# Designing a minibinder for a Flavobacterium DUF3471 protein

The target is a DUF3471 domain-containing protein from Flavobacterium.

Target sequence: MKKYLLLLSVIFTTFSFAQTISSKIEDASPEQYEFLKKVNQYYSDIPLTKQITNFYADGQVIDSKQEFALTGTPFTAYTLGLGPKNKRVTFDYTTKAEGRSRGDITVFKGDYYKSVYSEDKGQYELFVNGKSVFVKKY

Starting binder: MVRLKGEMKFLMPDKNGKLKALTIEVDVETPPEQEEIELELPEDIAEEIREVFGGEEGVERVREALSENAERIRAYLRALRAQ

In silico complex, binder last:
């Protein structure tokens, strides 16, 4: 009898926590809009959507993830980094014409670089502001 | 007690094609011994997302992100307990 009451007491004392989830919807900032606009201008196959996730413990970021989604198709693109390094989009997608393609888009000194490795072709290609400037076949 | 704050930001077009920023904030206070944490999207927020972005895709994306972040919280707590 008493041993069962002790077990129940211990169980109840281990399930205490609190959580709050809230939302806010607003127009995208000029900086966010301009970035996605430029990516769409130069590399129209990249989505207009972006997801950023940051987690904090004691005021310090302990994890961060950014994802982009192509509207209307399944596709994951994400950027890993903090602060100014968040001017990078990574992607991994498949098309009928080229098979699986992996790479990133990086902004450096105002220029929009896209690097792509196409698995079926064994081909790396670098674009600067929408123009192909380098190709290497494996 | 451990307090964890999460911020998820989604930049996506609304049902009219205009780019919006959706921010979901998560605030969790828990003993570090807690092994089961789930993040449930409040239904009133889910309804707001459906109304602004049109349909279930936005809600599903937010729920998927919350599920991933719940696992990150569980992993972080496991790492703390292993110190």
């Amino acid at each position: 009898m008493k041993k069962y009451l002790l077990l129940l007491s211990v169980i109840f004392t281990t399930f205490s926590f609190a959580q709050t989830i809230s939302s806010k919807i607003e127009d995208a900032s000029p900086e966010q809009y301009e970035f996605l606009k430029k990516v769409n201008q130069y590399y129209s196959d990249i989505p207009l959507t972006k997801q950023i996730t940051n987690f904090y413990a004691d005021g310090q970021v302990i994890d961060s993830k950014q994802e982009f989604a192509l509207t209307g198709t399944p596709f994951t693109a994400y950027t890993l980094g903090l602060g100014p390094k968040n001017k990078r989009v990574t992607f991994d997608y498949t098309t009928k014409a080229e098979g699986r393609s992996r790479g990133d888009i990086t902004v450096f000194k105002g220029d929009y670089y896209k690097s792509v490795y196409s698995e079926d072709k064994g081909q790396y290609e670098l674009f600067v502001n929408g123009k192909s400037v380098f190709v290497k076949k494996y | 007690m451990v307090r964890l704050k999460g911020e998820m930001k989604f930049l996506m077009p609304d049902k009219n094609g205009k780019l919006k920023a959706l921010t979901i904030e998560v605030d969790v206070e828990t003993p570090p011994e807690q092994e089961e944490i789930e993040l449930e999207l409040p239904e009133d927020i889910a309804e707001e997302i459906r109304e602004v972005f049109g349909g279930e895709e936005g809600v599903e994306r937010v729920r998927e992100a919350l599920s991933e972040n719940a696992e990150r919280i569980r992993a972080y707590l496991r790492a703390l307990r292993a110190q």

Every structure and binding outcome here is a prediction, with no measured affinity behind it.

## The binder's two strands

What happens with K to Y at position 9, V to T at 28 and E to K at 29? Binder K9 and E29 form backbone hydrogen bonds with target I52 and A18, while V28 grazes target A18 and Q19.

Result: Predicted affinity decreases sharply, and no reliable pose emerges to reveal why.

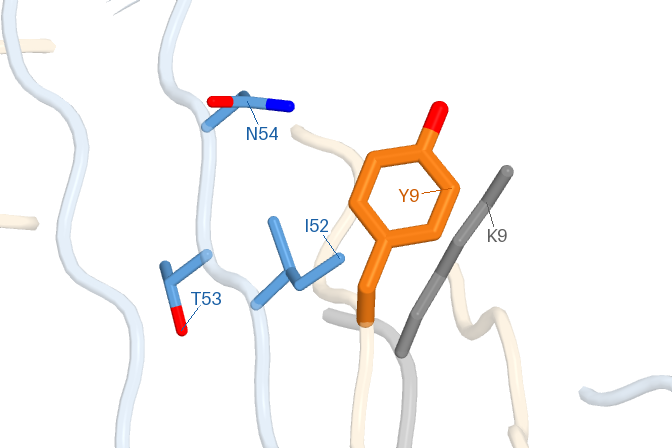
K to Y at 9, overlaid on the earlier pose near target I52, T53 and N54, with the old side chain gray, the new orange and the target blue. Dashes in these pictures mark polar contacts in a single prediction; the text counts only contacts that most of the models share.

How about F to A at position 10, M to Q at 12 and I to Y at 45? These residues rest against target Q51, T49 and I21 through S23, respectively.

Result: The predicted effect is strongly negative, and the pose is uncertain. Disturbing three hydrophobic side chains at once may be too much.

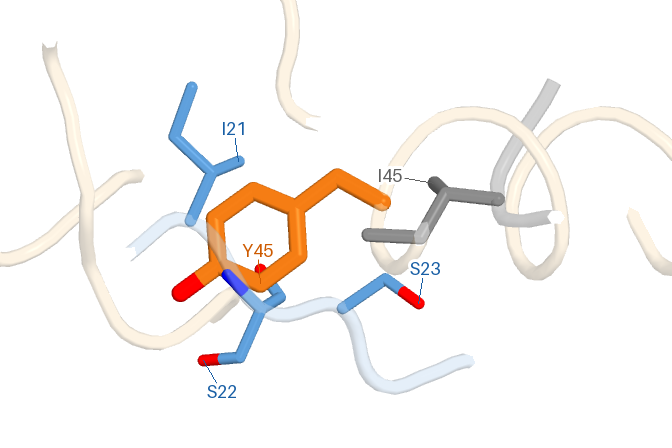
I to Y at 45, overlaid on the earlier pose by target I21, S22 and S23.

Can the binder take F to H at position 10 and I to M at 24? F10 lies against target Q51, and I24 against target S23.

Result: Predicted affinity decreases steeply, with no dependable pose. Both replacements favor strands less, which might weaken the backbone pairing.

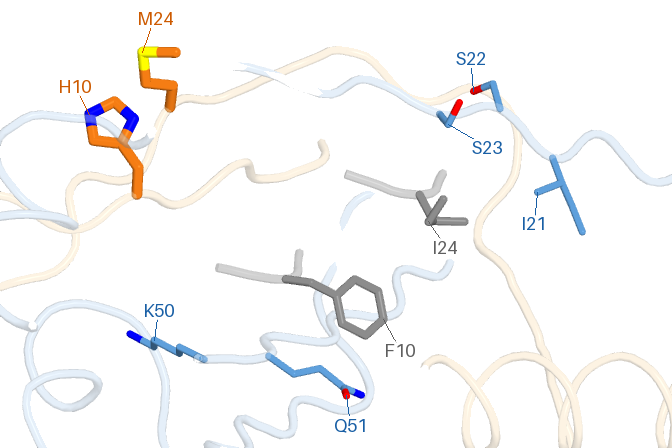
F to H at 10 and I to M at 24, overlaid on the earlier pose near target S23 and Q51.

What of L to W at position 4, K to H at 9, K to V at 20 and E to R at 48? L4 touches target A57, and K9 pairs with target I52. K20 and E48 both contact target I25, also forming a salt bridge to target D27 and a hydrogen bond to target S23, respectively.

Result: The predicted effect is negative. The pose is unresolved, though losing that salt bridge could contribute. The starting binder remains the best design so far.

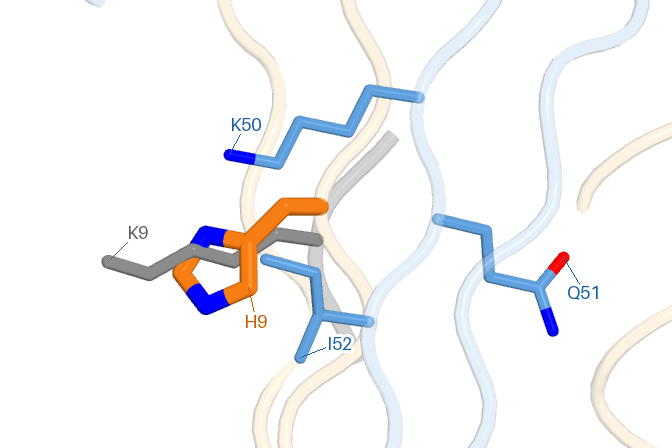
K to H at 9, beside target K50, Q51 and I52.

## The loops, second helix and strand ends

What follows from Q to V at position 34, E to P at 36, P to Y at 42 and R to G at 72? Q34 and, faintly, E36 touch target F17, while P42 meets target I21. R72 lies against target F55 and K65 and forms a salt bridge with target D63.

Result: Predicted affinity is essentially unchanged, so the variant is set aside. Y42 hydrogen-bonds to the backbone of target Q19 and I21, perhaps offsetting the lost R72 contacts.

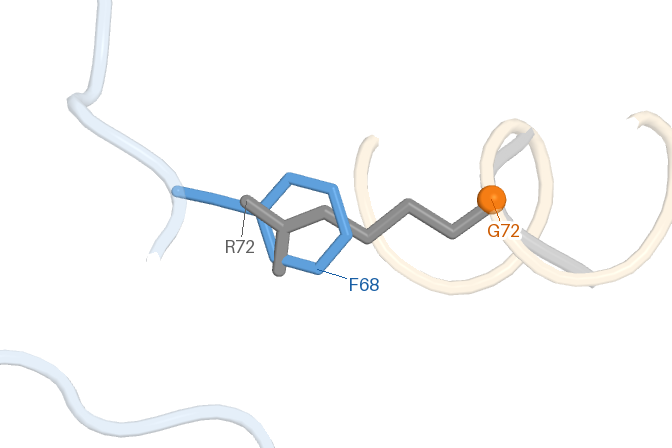
R to G at 72 near target F68, with the old binder overlaid on the new pose.

Do L to Y at position 4 and A to H at 65 matter? L4 sits against target A57, and A65 brushes target Q51.

Result: The predicted effect is neutral, and neither is kept. The pose shifts and Y4 reaches target I62, but binder M12 and I73 lose target T49 and F55, an apparently even trade.

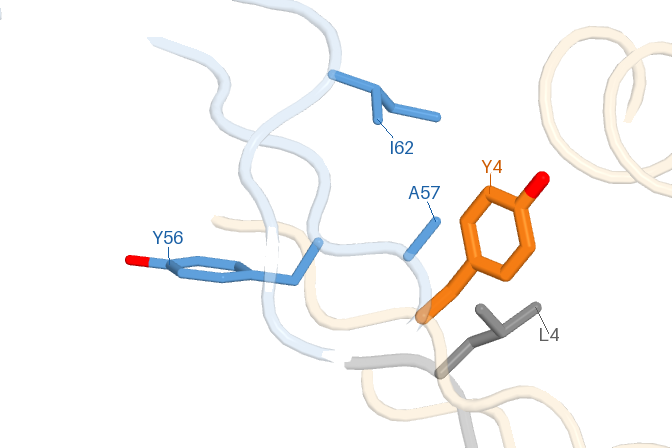
L to Y at 4, with target Y56, A57 and I62.

What about K to G at position 5, E to D at 29 and E to G at 38? All three hydrogen-bond through their backbones, to target Y56, A18 and Q19 respectively.

Result: Predicted affinity increases, making this the best design so far. Those bonds survive, binder R3 and V26 add backbone bonds to target D58 and Y56, and binder T30 settles against target F17. More extensive pairing may explain the gain, though no single substitution can claim it.

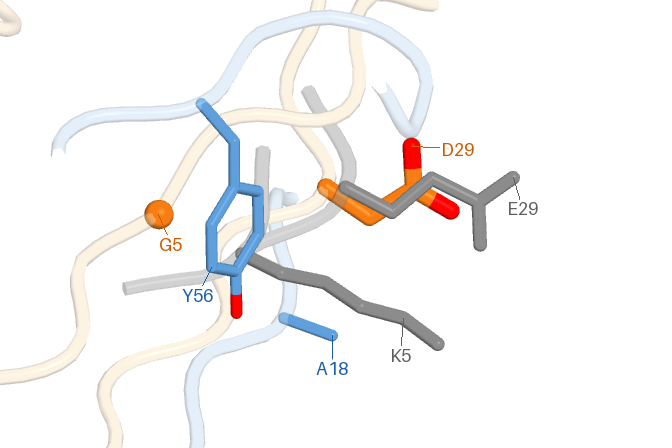
K to G at 5 and E to D at 29, with target Y56 and A18.

How does it respond to L to F at position 22, D to K at 27 and Y to P at 76? L22 touches target I25, D27 pairs with target T20, and Y76 covers target F55, A57 and I62.

Result: A large decrease in predicted affinity follows. F22 adds target S23 and K27 stays paired, but P76 has no lasting contact, and binder I24, V26 and L66 each lose one. Proline probably both disturbs the helix and uncovers a hydrophobic patch.

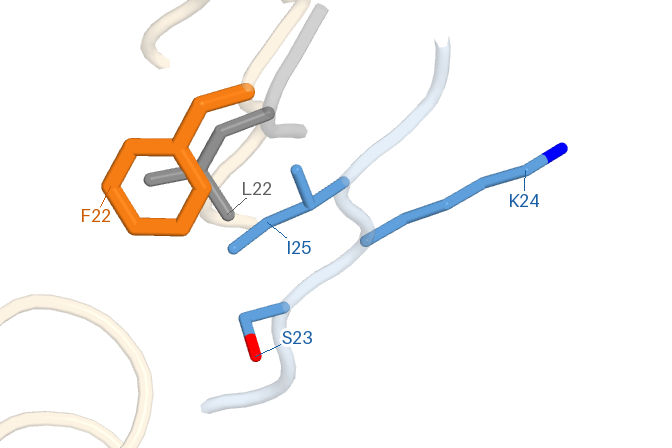
L to F at 22, beside target S23, K24 and I25.

## Side chains along the strands and their neighbors

Is there room for L to K at position 19 and E to D at 25? L19 pairs with target A28 and nestles against target Y33 and L36; E25 pairs with target S22.

Result: The predicted effect is heavily negative, without a trustworthy pose. Lysine plausibly suits that hydrophobic site poorly, and aspartate is a weak strand former.

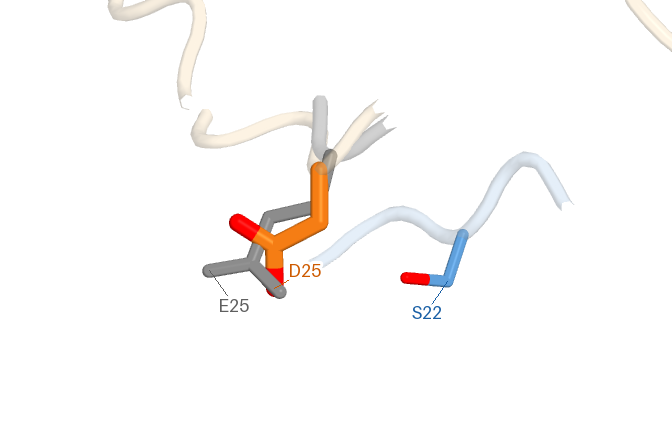
E to D at 25, overlaid on the earlier pose by target S22.

What comes of I to Q at position 24 and R to Q at 61? I24 contacts target S23, and R61 hydrogen-bonds to the backbone of target L70.

Result: Predicted affinity decreases greatly, and the binder cannot be placed reliably. Glutamine may lack both isoleucine's packing and arginine's reach.

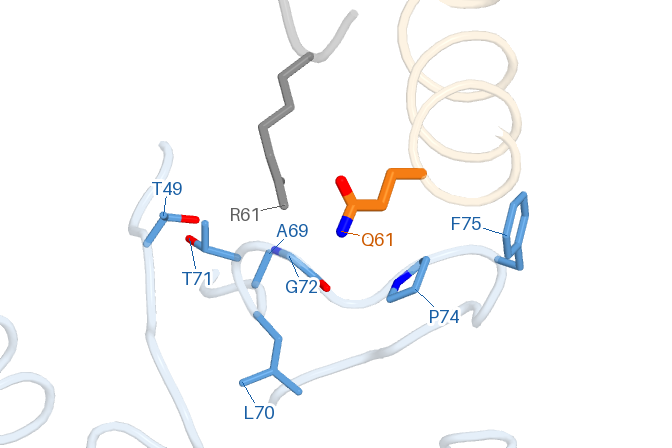
R to Q at 61, overlaid on the earlier pose near target T49, L70 and T71.

How do K to D at position 9, L to I at 11 and K to Q at 20 fare? K9 pairs with target I52, and L11 fits among target Y33, L36 and K50. K20 touches target I25 and bridges to target D27.

Result: The predicted effect is severely negative, leaving the pose in doubt. Removing the charge opposite target D27 is one possible cause.

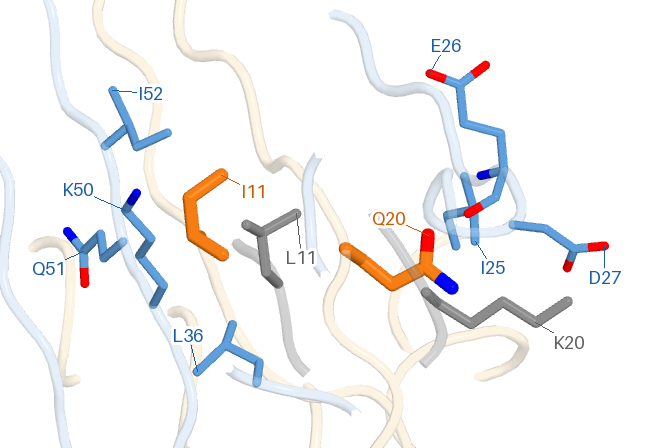
L to I at 11 and K to Q at 20, overlaid on the earlier pose near target I25, D27, L36 and K50.

What do L to V at position 66 and Y to R at 76 do? L66 meets target I21, and Y76 spans target F55, A57 and I62.

Result: Predicted affinity decreases. Both new residues only skim those partners, although binder V26 picks up target I21. Valine is probably too short, and arginine a poor replacement for a flat ring.

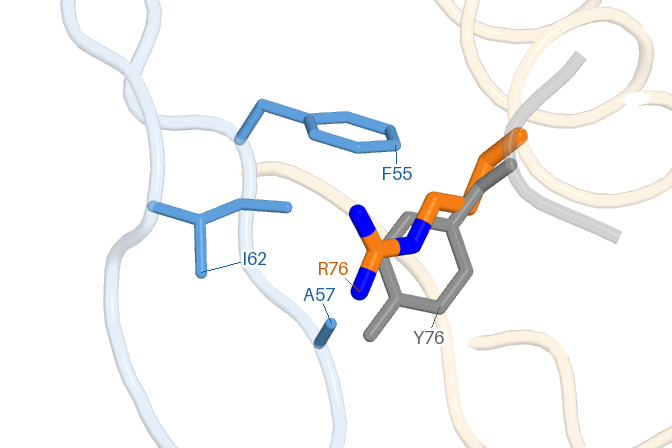
Y to R at 76, facing target F55, A57 and I62.

And M to K at position 12 with K to R at 20? M12 leans on target T49, and K20 engages target I25 and D27.

Result: Predicted affinity decreases substantially, with no credible pose. Arginine preserves the charge, so either shape also matters at 20 or the methionine is missed.

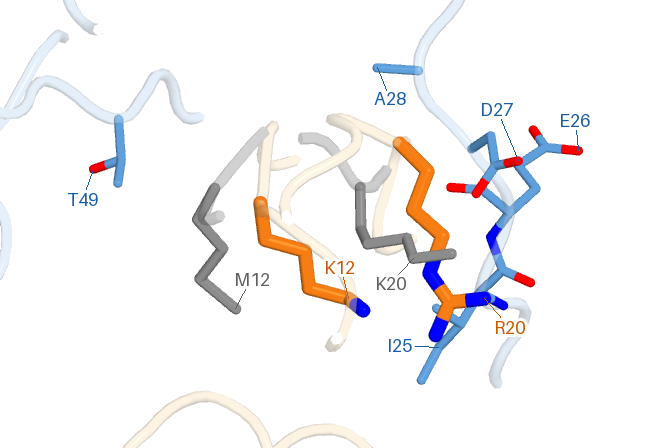
K to R at 20 and M to K at 12, overlaid on the earlier pose near target I25, D27 and T49.

What if K to Y at position 9 comes with I to F at 37? K9 pairs with target I52, and I37 touches target F17.

Result: The predicted effect is strongly negative. Y9 stays paired and adds packing against target I52, but neither F37 nor binder T30 holds target F17, and binder E57 loses its bond to target G72. Those losses likely outweigh the gain.

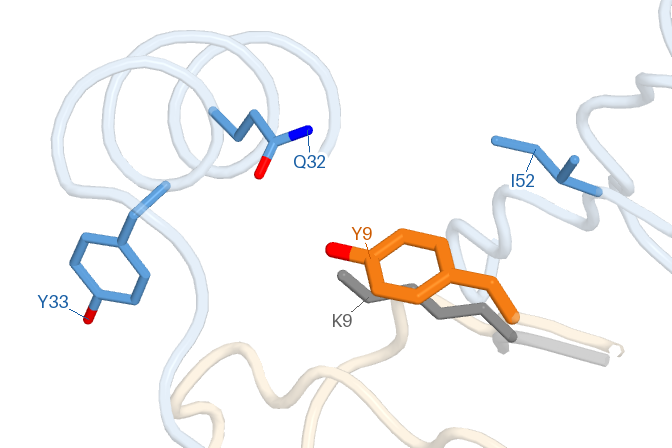
K to Y at 9, with target Q32, Y33 and I52.

What happens with L to Y at position 11, A to R at 21, T to D at 23 and P to W at 31? L11 contacts target Y33, L36 and K50. A21 and T23 pair with target E26 and K24, and P31 grazes target F15 and F17.

Result: Predicted affinity decreases sharply, and no convincing pose is found. Crowding is possible, since three side chains grow. The design carrying G5, D29 and G38 still leads.

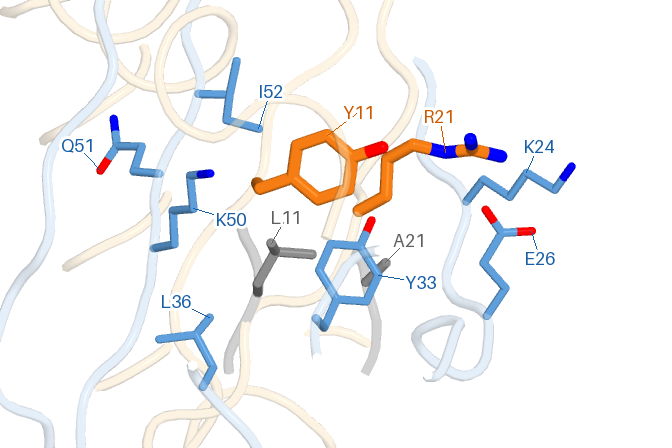
L to Y at 11 and A to R at 21, overlaid on the earlier pose near target E26, Y33, L36 and K50.

## Around the target strand from I52 to D58

What about V to A at position 2, K to I at 9, G back to E at 38 and N to H at 69? V2 and N69 only brush target D58 and F55; K9 and G38 make backbone bonds to target I52 and Q19.

Result: The predicted effect is positive, and all four carry forward. Both bonds persist, H69 packs against target F55 and binder E7 against target Y56, while A2 and V26 lose target D58 and Y56. The new ring contact and isoleucine's preference for strands may both help.

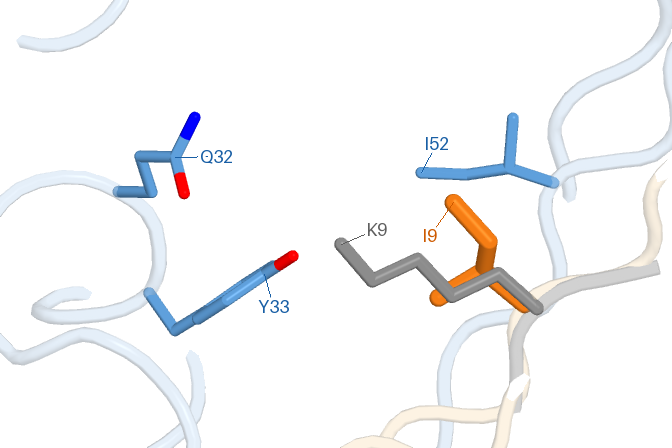
K to I at 9, with target Q32, Y33 and I52.

How do E to I at position 7, I to F at 9, F to W at 53 and R to Y at 61 compare? E7 hydrogen-bonds to target N54 and Y56, I9 pairs with target I52, F53 touches target I25, and R61 bonds to target L70.

Result: Predicted affinity decreases by a wide margin. W53 keeps its contact and Y61 finds target K50 and F75, but I7 cannot make side-chain hydrogen bonds, F9 comes unpaired and the bond to target L70 disappears. Extra packing apparently fails to compensate.

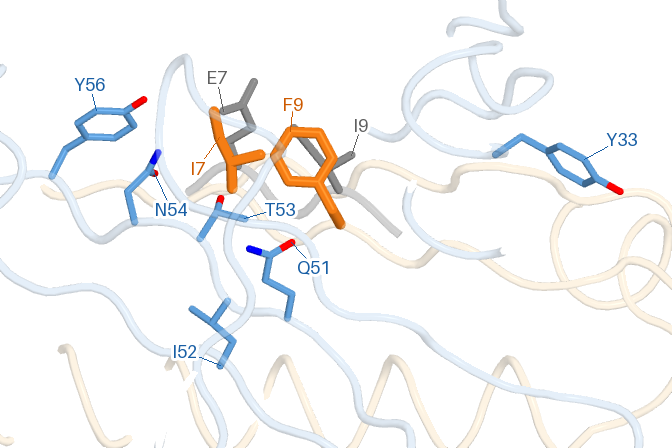
E to I at 7 and I to F at 9, near target I52, N54 and Y56.

What of E to Q at position 7, A to F at 21 and E to R at 40? E7 engages target N54 and Y56, A21 pairs with target E26, and E40 skims target I21.

Result: The predicted effect is large and negative. F21 adds contacts with target A28 and Q32, and R40 stays marginal. Q7 keeps target N54 but loses target Y56, and binder L11 loses packing against target K50. These modest shifts do not fully explain the drop.

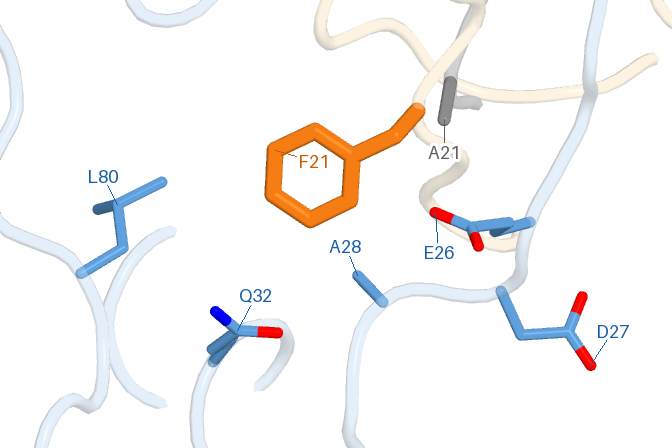
A to F at 21, near target E26, A28 and Q32.

What follows from G back to K at position 5 and V to S at 52? G5 pairs with target Y56, and V52 touches target I25.

Result: Predicted affinity increases, and both substitutions stay. K5 lies against target Y56 as binder E7 gives up that packing, while S52 only grazes target I25. Binder L4 and V26 gain target F55 and I21. Lysine may steady the strand better than glycine, though the earlier gain with G5 leaves the credit uncertain.

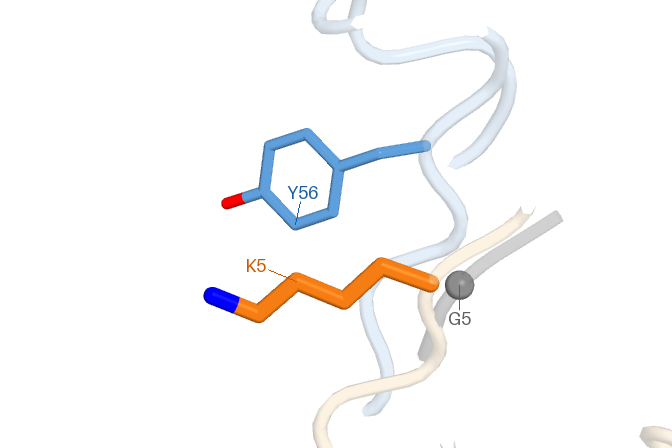
G to K at 5, beside target Y56.

## What this target wants

That variant is the best overall, with a confidently modelled interface and far higher predicted affinity than the start. Its net substitutions are V to A at 2, K to I at 9, E to D at 29, V to S at 52 and N to H at 69.

Final binder: MARLKGEMIFLMPDKNGKLKALTIEVDVDTPPEQEEIELELPEDIAEEIRESFGGEEGVERVREALSEHAERIRAYLRALRAQ

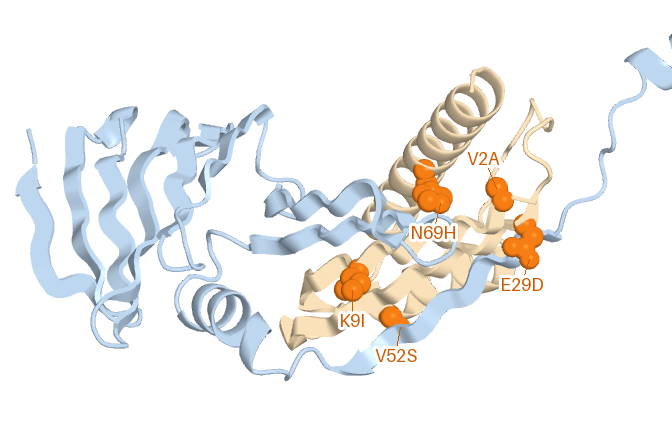
The final complex, with the target pale blue, the binder pale orange and side chains that differ from the start as orange spheres.

The predictions favor two runs of backbone pairing: binder positions 3 to 11 along target D58 to K50, and 19 to 29 along target A28 to A18. Strand-friendly isoleucine appears to suit position 9, whereas every variant introducing a ring or aspartate there fares worse.

Hydrophobic side chains support that framework. Binder L11 and L19 meet the target helix around L36, F10 and M12 rest on target Q51 and T49, and I24 on target S23. Binder I45 and L66 cover target I21, and L22 and F53 cover target I25. Rings at binder 69 and 76 face target F55.

Among polar residues, the predictions favor keeping binder K20 opposite target D27, E7 by target N54, and R61 reaching the backbone of target L70. They argue against proline or arginine at 76, charges at 12 and 19, and bulk at 21. Because substitutions always come in groups, these preferences remain inferences, but added packing repeatedly fails to raise predicted affinity when established contacts are lost along with it.